Designing a nanobody against a signal recognition particle protein

E81 is the lone acidic residue in a helical patch of the target, where it accompanies the aromatic F78 and the side-chain-free G74. The target is listed as signal recognition particle from Pseudomonadota, and the sequence may cover only one domain. Every structure and binding verdict here comes from computation, not experiment.

Target: MKLRYFGCCVLTLVVTEARAAASYEVVSNVGSVLAAEEFCGLNYDQPAIAAYIEKNVPADDMTFASSLNMQVIGVKAFQKEMSASQKTAHCTQIARVAKSYGFTK

Starting nanobody: EVQLVESGGGLVQTGDSLRLSCAASGSEVIIKYMAWFRQAPGKQRELVARVRTGRPNKYADFAKVRFTISRDTAKQTVYLQMSSLRPEDTAVYYCAVLDNKRWYWGQGTQVTVSS

Predicted starting complex, target first:
């Protein structure tokens, strides 16, 4: 007598939000960090920026450059309203984020 | 998410007035920062004016005398009253808002001022 067992039906959960959410988050965060390079007196490694984008933006995202530019425009307008203390706090955190992204050494 | 619809643009004569409107929808909180930008052919997009909760309104130098920004918070609508229009005010005017650290932009409304 041959014993056969059937595996249970595998419920495949489709995670459908990761690509769009990552692109939105990447646009917002990268845009803020790039807009702050001159404002915070930083100097980013251009190949490192490209590497980050290649890893974190889907290759077929044809709107990324436009979305990033629009985020940078808004952020730069807002930077002009910062007090000295707000700028210090902002740039301190920007420098930490830029380092974690690999944009600075 | 947040959607913006501009209206009120058009073709006018030098010296005329226009009122631009921008209605924001899709935000779960009252938007605290609303602005008008413009972009003329061959130029960079530039701030015209902004309203910010708890702060005086802010204007670009070219707009300080001739333009007035206002807001209806209940309607989440920002307005730009433009007076004494000049040919150099010809541009696409864009509404922009800052909501939860993200900038949202309208599609733009054309303003053309003829001589």
């Amino acid at each position: 007598m041959k014993l056969r067992y059937f595996g249970c039906c595998v419920l495949t959960l489709v995670v459908t939000e990761a690509r769009a959410a990552a692109s939105y988050e990447v646009v917002s965060n990268v845009g803020s960090v790039l807009a702050a390079e001159e404002f915070c007196g930083l100097n980013y490694d251009q190949p490192a920026i490209a590497a980050y984008i290649e890893k974190n933006v889907p290759a077929d995202d044809m709107t990324f450059a436009s979305s990033l530019n629009m985020q940078v425009i808004g952020v730069k307008a807002f930077q002009k309203e910062m007090s000295a203390s707000q700028k210090t706090a902002h740039c301190t955190q920007i420098a930490r984020v830029a380092k974690s992204y690999g944009f600075t050494k | 998410e947040v959607q913006l619809v501009e209206s009120g643009g058009g073709l006018v004569q030098t010296g005329d007035s226009l009122r631009l409107s921008c209605a924001a929808s899709g935000s779960e909180v009252i938007i605290k920062y609303m602005a008008w930008f413009r972009q003329a052919p061959g130029k960079q997009r530039e701030l015209v004016a902004r309203v910010r909760t708890g702060r005086p309104n802010k204007y670009a130098d070219f707009a300080k005398v001739r333009f007035t920004i206002s807001r209806d918070t209940a309607k989440q609508t920002v307005y730009l009253q433009m007076s004494s229009l000049r040919p150099e005010d010809t541009a696409v005017y864009y509404c922009a808002v800052l909501d939860n650290k993200r900038w949202y932009w309208g599609q733009g409304t054309q303003v053309t001022v003829s001589s």

Numbering runs sequentially along each chain and follows no antibody scheme. Mutations are always in the binder, and each trial is compared with the incumbent, the best design so far.

At the start, the binder's CDR1 and CDR2 loops meet target F78 and E81, while CDR3 reaches target Y24, Q71, G74 and F78. Its framework rests on target M70, I73 and A77.

Problem 1. Is predicted binding worse or better with K58->T/W103->S?

Solution. Far worse. Binder K58, in CDR2, lay against target E81, and binder W103, in CDR3, covered target G74. The variant has no reliable pose. Losing a positive charge near an acid, or a large ring over a glycine, could each be responsible.

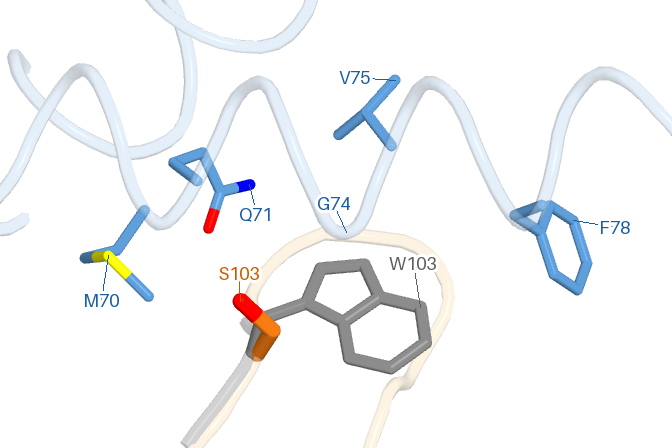
W103->S overlaid on the earlier pose near target Q71, G74 and F78, with the old side chain gray, the new one orange and target residues blue. Throughout, dashed lines are the polar contacts of just the one model drawn; the text goes by what most predictions agree on, which may be fewer bonds.

Problem 2. Going by the prediction, is Y33->G/R50->L something I'd regret ordering?

Solution. Probably; modelled binding gets much worse. In CDR1, binder Y33 touched target F78 and hydrogen-bonded to target E81, while R50 in CDR2 formed a salt bridge to that glutamate. Neither replacement has a polar side chain, and no dependable complex emerges.

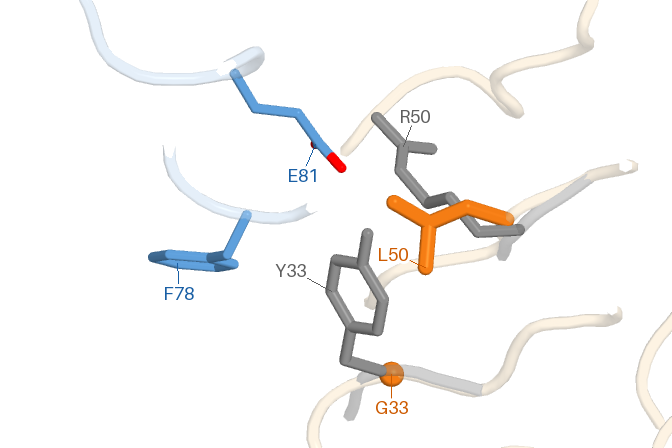
Y33->G/R50->L overlaid on the earlier pose beside target F78 and E81.

Problem 3. What predicted verdict would you give R102->G/W103->T?

Solution. Unfavourable; computed binding goes down. CDR3 residue R102 rested on target Y24, which glycine only grazes. Binder T103 keeps the backbone hydrogen bond to target Q71, adds one to Y24 and still meets G74, so lost side-chain bulk may explain the drop.

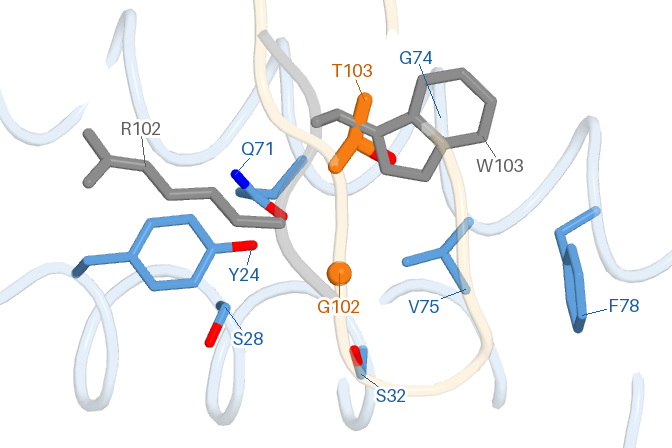
R102->G/W103->T with target Y24, Q71 and G74.

Problem 4. Predict the direction in which D99->E shifts affinity.

Solution. Neither direction; predicted affinity is about the same. This CDR3 position keeps its charge and makes no lasting target contact with either side chain. The starting design remains the incumbent.

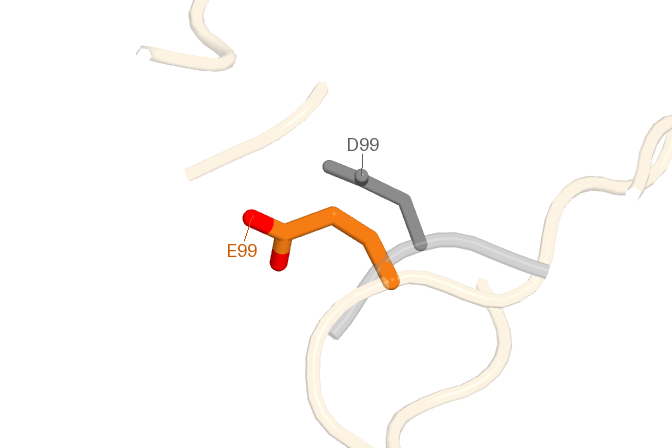
D99->E, with no target residue close enough to draw.

Problem 5. Is modelled binding worse or better with R52->G/L98->I?

Solution. Much worse. Binder R52 (CDR2) and L98 (CDR3) both pressed on target F78, and R52 also paired with target E81. The variant cannot be placed with confidence, perhaps because both contacts with the ring change at once.

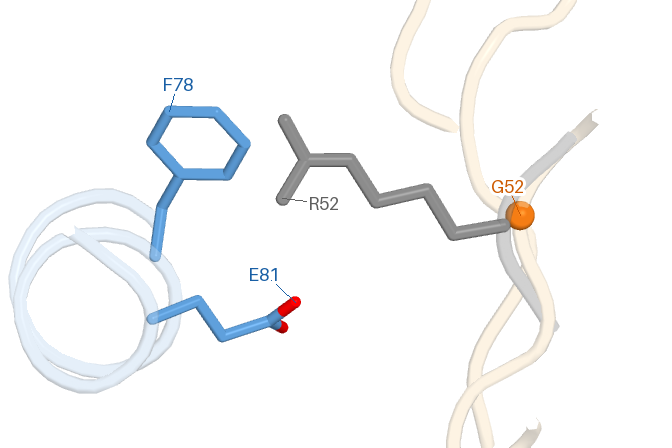
R52->G overlaid on the earlier pose near target F78 and E81.

Problem 6. Would I regret ordering R52->L/K58->R, as predictions go?

Solution. No, it improves predicted binding and becomes the incumbent. Binder L52 simply leans on target E81, giving up the salt bridge and the F78 contact, and binder Y33 loses its hydrogen bond. Binder R58, however, now forms a salt bridge with target E81 and hydrogen-bonds to the backbone of target K80. Arginine's broad charged tip suits such double duty, though the two mutations cannot be credited separately.

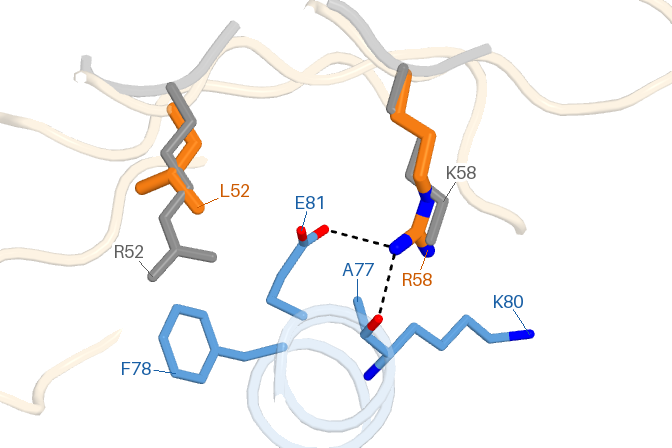
R52->L/K58->R with target F78, K80 and E81.

Problem 7. What computed verdict would you give Y33->E/L52->Y?

Solution. Strongly unfavourable; predicted binding falls, and the pose becomes uncertain. Binder Y33 touched target F78 and E81, and binder L52 touched E81. A new acid may repel that glutamate, or the bulkier tyrosine may crowd it.

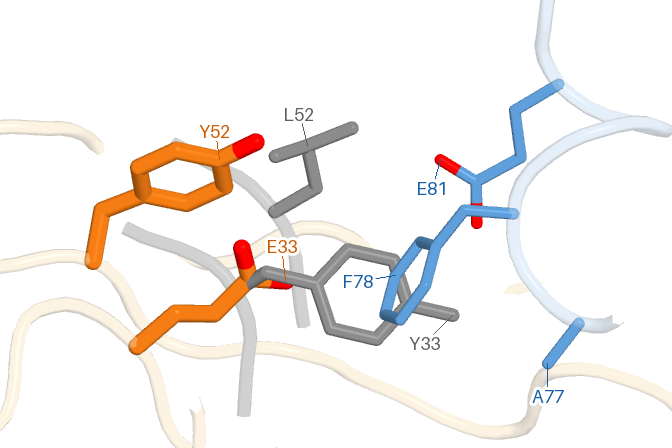
Y33->E/L52->Y with target A77, F78 and E81.

Problem 8. Predict which way Y33->Q/R58->L moves affinity.

Solution. Downward; predicted affinity drops steeply. Binder Q33 only brushes target F78. Binder L58 touches target F78 and E81 but cannot supply arginine's salt bridge or hydrogen bond. Other binder residues gain contact with F78, apparently without compensating.

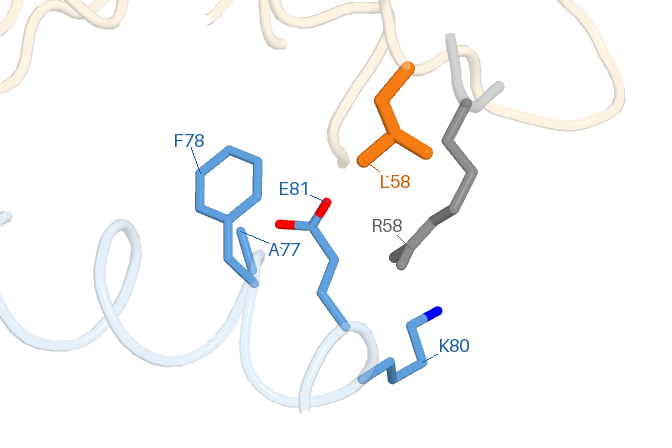
R58->L with target F78, K80 and E81.

Problem 9. Is expected binding worse or better with Y33->R/L98->M?

Solution. Far worse. Binder R33 still reaches target F78 but leaves E81, despite its opposite charge, and binder M98 loses leucine's hold on F78. Flexible chains may fit this ring less well than tyrosine and leucine do.

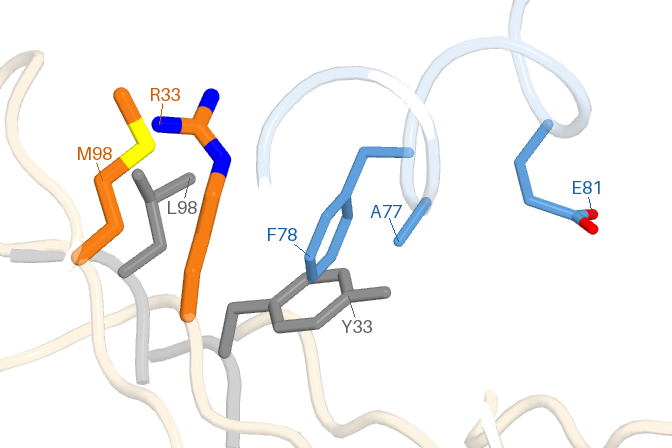
Y33->R/L98->M with target A77, F78 and E81.

Problem 10. On the model's evidence, is Y33->W an order I'd regret?

Solution. Probably; predicted binding gets worse. Tryptophan keeps the contact with target F78, adds target A77 and hydrogen-bonds to target E81. The contacts do not explain the decline, but this lone mutation shows tyrosine is preferred to the larger ring.

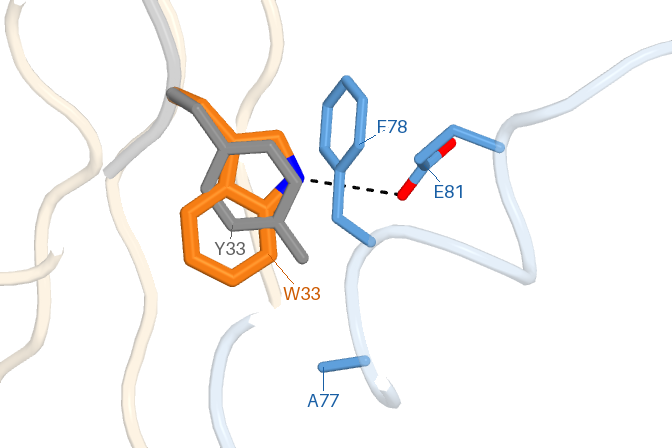
Y33->W with target A77, F78 and E81.

Problem 11. What modelled verdict would you give V29->T/W103->F?

Solution. Favourable; predicted binding goes up, and this is the new incumbent. Binder F103 retains the backbone bond to target Q71 and spreads from G74 onto V75 and F78. Glycine leaves room on a helix for a flat ring, and phenylalanine may settle there better. Binder position 29, in CDR1, has no stable target contact either way, although its contribution cannot be excluded.

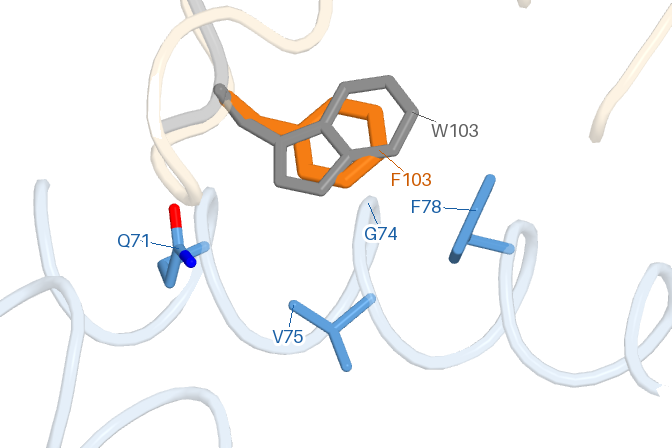
W103->F with target Q71, G74, V75 and F78.

Problem 12. Predict how Y33->P/N100->S shifts affinity.

Solution. Sharply downward, in the prediction. Binder P33 still meets target F78, and CDR3 position 100 stays off the target. Elsewhere, binder L98 leaves F78, and binder W105 loses target I73 and its hydrogen bond to target M70. Altered loop shapes may be shifting the whole fit.

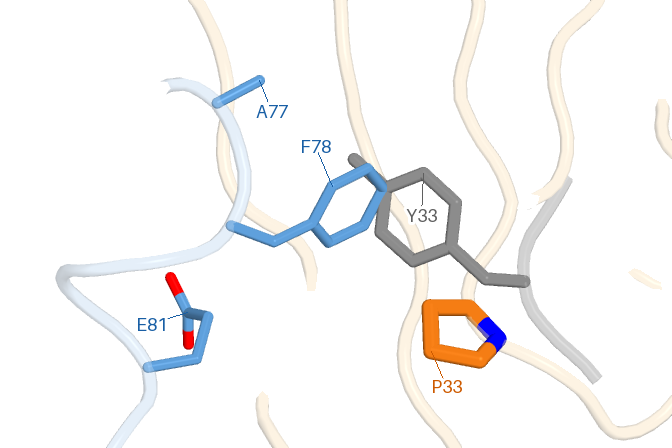
Y33->P with target A77, F78 and E81.

Problem 13. Is computed binding worse or better with R50->S/N100->D?

Solution. Much worse. Binder S50 offers target E81 only a hydrogen bond in place of a salt bridge, while binder D100 makes no steady contact. Binder R58 also ends up near the like charge of target K80, and binder F103 slips off F78. Weaker charge pairing is a plausible cause.

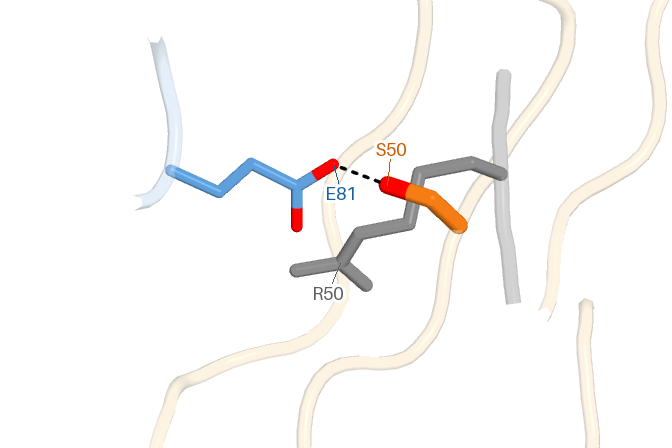
R50->S beside target E81.

Problem 14. Judging by the model, would I regret ordering R50->D/N100->S?

Solution. Probably; predicted binding is far worse, with no trustworthy pose. Binder N100 had no steady target contact to lose, whereas aspartate at 50 replaces a salt-bridge partner of target E81 with a like charge. Repulsion is a reasonable suspect.

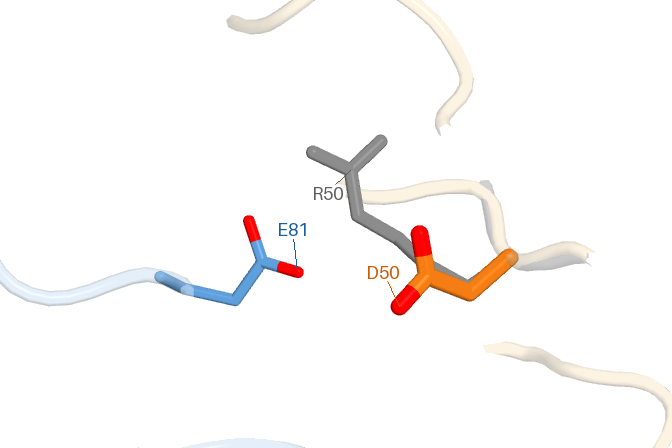
R50->D overlaid on the earlier pose beside target E81.

Problem 15. What predicted verdict does R102->V/F103->N deserve?

Solution. Very unfavourable; modelled binding falls and no pose is convincing. Binder R102 lay on target Y24 and S28, and binder F103 on target G74, V75 and F78. Short valine and polar asparagine presumably cover these surfaces poorly.

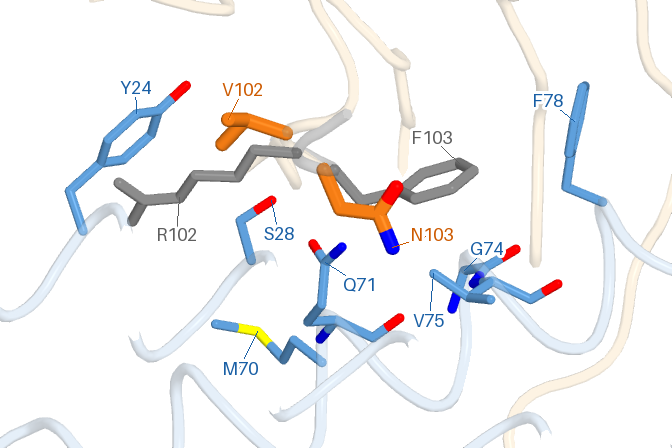
R102->V/F103->N overlaid on the earlier pose near target Y24, S28, G74 and F78.

Problem 16. Predict the direction affinity takes with R102->N/F103->I.

Solution. Downward; predicted affinity drops a long way. Binder N102 hydrogen-bonds to target S28 but leaves Y24. Binder I103 keeps target G74 and V75 yet loses F78 and the backbone bond to Q71, suggesting that hydrophobicity alone may not suffice there.

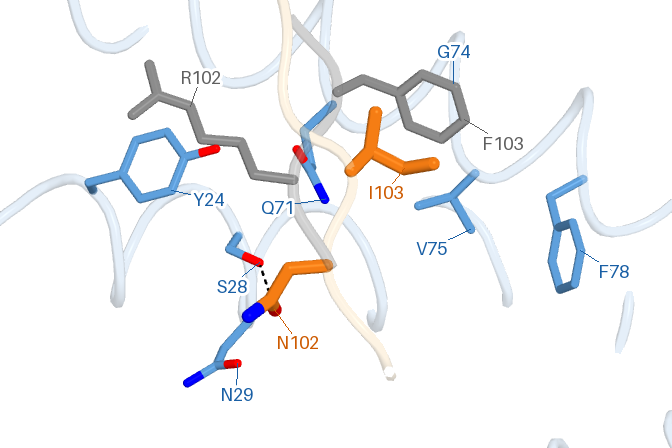
R102->N/F103->I with target Y24, S28, G74, V75 and F78.

Problem 17. Is predicted binding worse or better with R102->L?

Solution. Better, and it becomes the incumbent. Leucine lies on target Y24 and S28 just as arginine did, and the binder's framework residue E1 gains a hydrogen bond to Y24. Arginine had no salt bridge here, so a nonpolar chain may cover the tyrosine without the cost of shielding a charge from water.

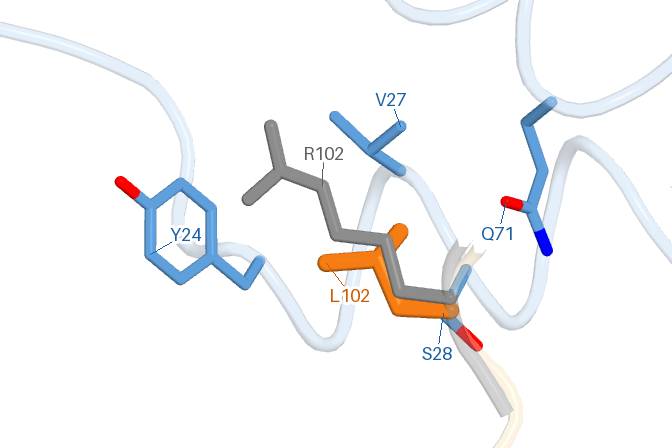
R102->L with target Y24, V27 and S28.

Problem 18. By the computation, is L102->R/F103->W something I'd regret ordering?

Solution. Probably; restoring both starting residues makes predicted binding far worse. Binder R102 keeps target Y24 but loses S28, and binder W103 gives up target V75 and F78 despite a new backbone bond to Y24. Hydrogen bonds from binder E1 to target Y24 and binder K101 to target Q71 also vanish.

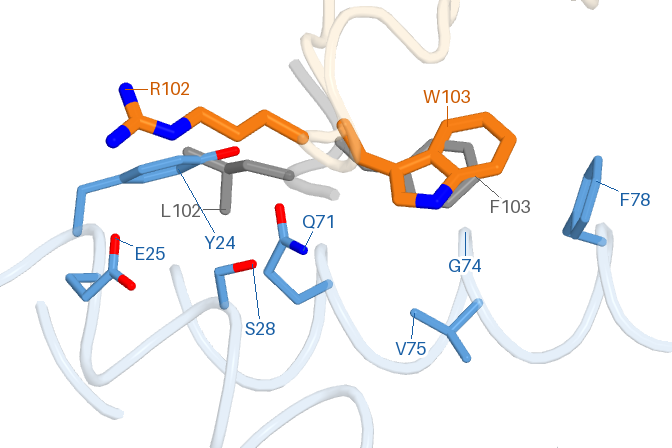
L102->R/F103->W with target Y24, S28, G74, V75 and F78.

Problem 19. What computed verdict would you give R50->F/R55->I?

Solution. Strongly unfavourable; predicted binding goes down and no reliable pose remains. Both CDR2 arginines formed salt bridges with target E81, and R55 also hydrogen-bonded to its backbone. Nonpolar side chains can do neither.

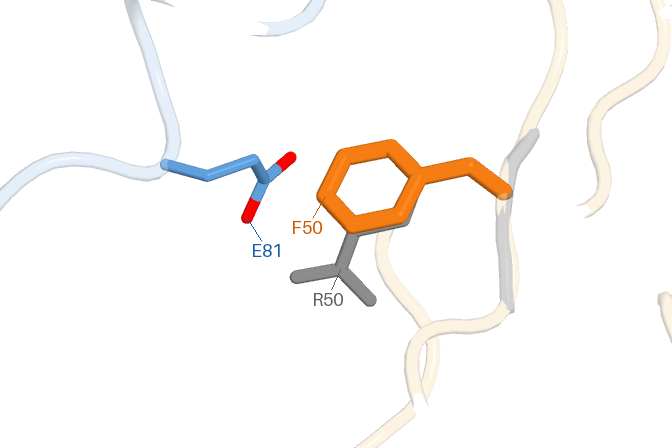
R50->F overlaid on the earlier pose beside target E81.

The best design comes from trial 17 and carries V29->T/R52->L/K58->R/R102->L/W103->F. It is predicted to bind far better than the start, with a confidently modelled interface.

Final nanobody: EVQLVESGGGLVQTGDSLRLSCAASGSETIIKYMAWFRQAPGKQRELVARVLTGRPNRYADFAKVRFTISRDTAKQTVYLQMSSLRPEDTAVYYCAVLDNKLFYWGQGTQVTVSS

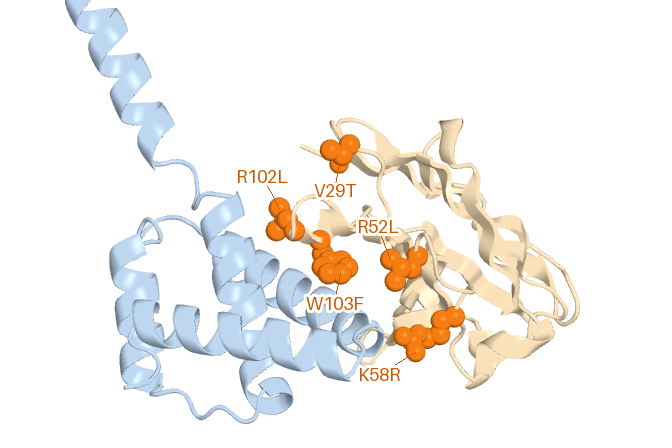
The final complex, with the target pale blue, the binder pale orange and side chains that differ from the start as orange spheres.

The predictions favor surrounding target E81 with arginines at binder positions 50, 55 and 58, with leucine accepted at 52. Around target F78 they favor tyrosine at binder 33 and leucine at 98. Phenylalanine suits binder 103, over target G74, V75 and F78, and leucine suits 102, against target Y24 and S28. Binder F37, R45 and W105 cover target M70, I73 and A77, but no trial varies them.

The predictions discourage removing the arginines or adding acids near target E81, shrinking binder 103 to a small or polar residue, and using tryptophan at 33. Most mutations come in pairs, so the firmest individual preferences are leucine over arginine at binder 102 and tyrosine over tryptophan at 33.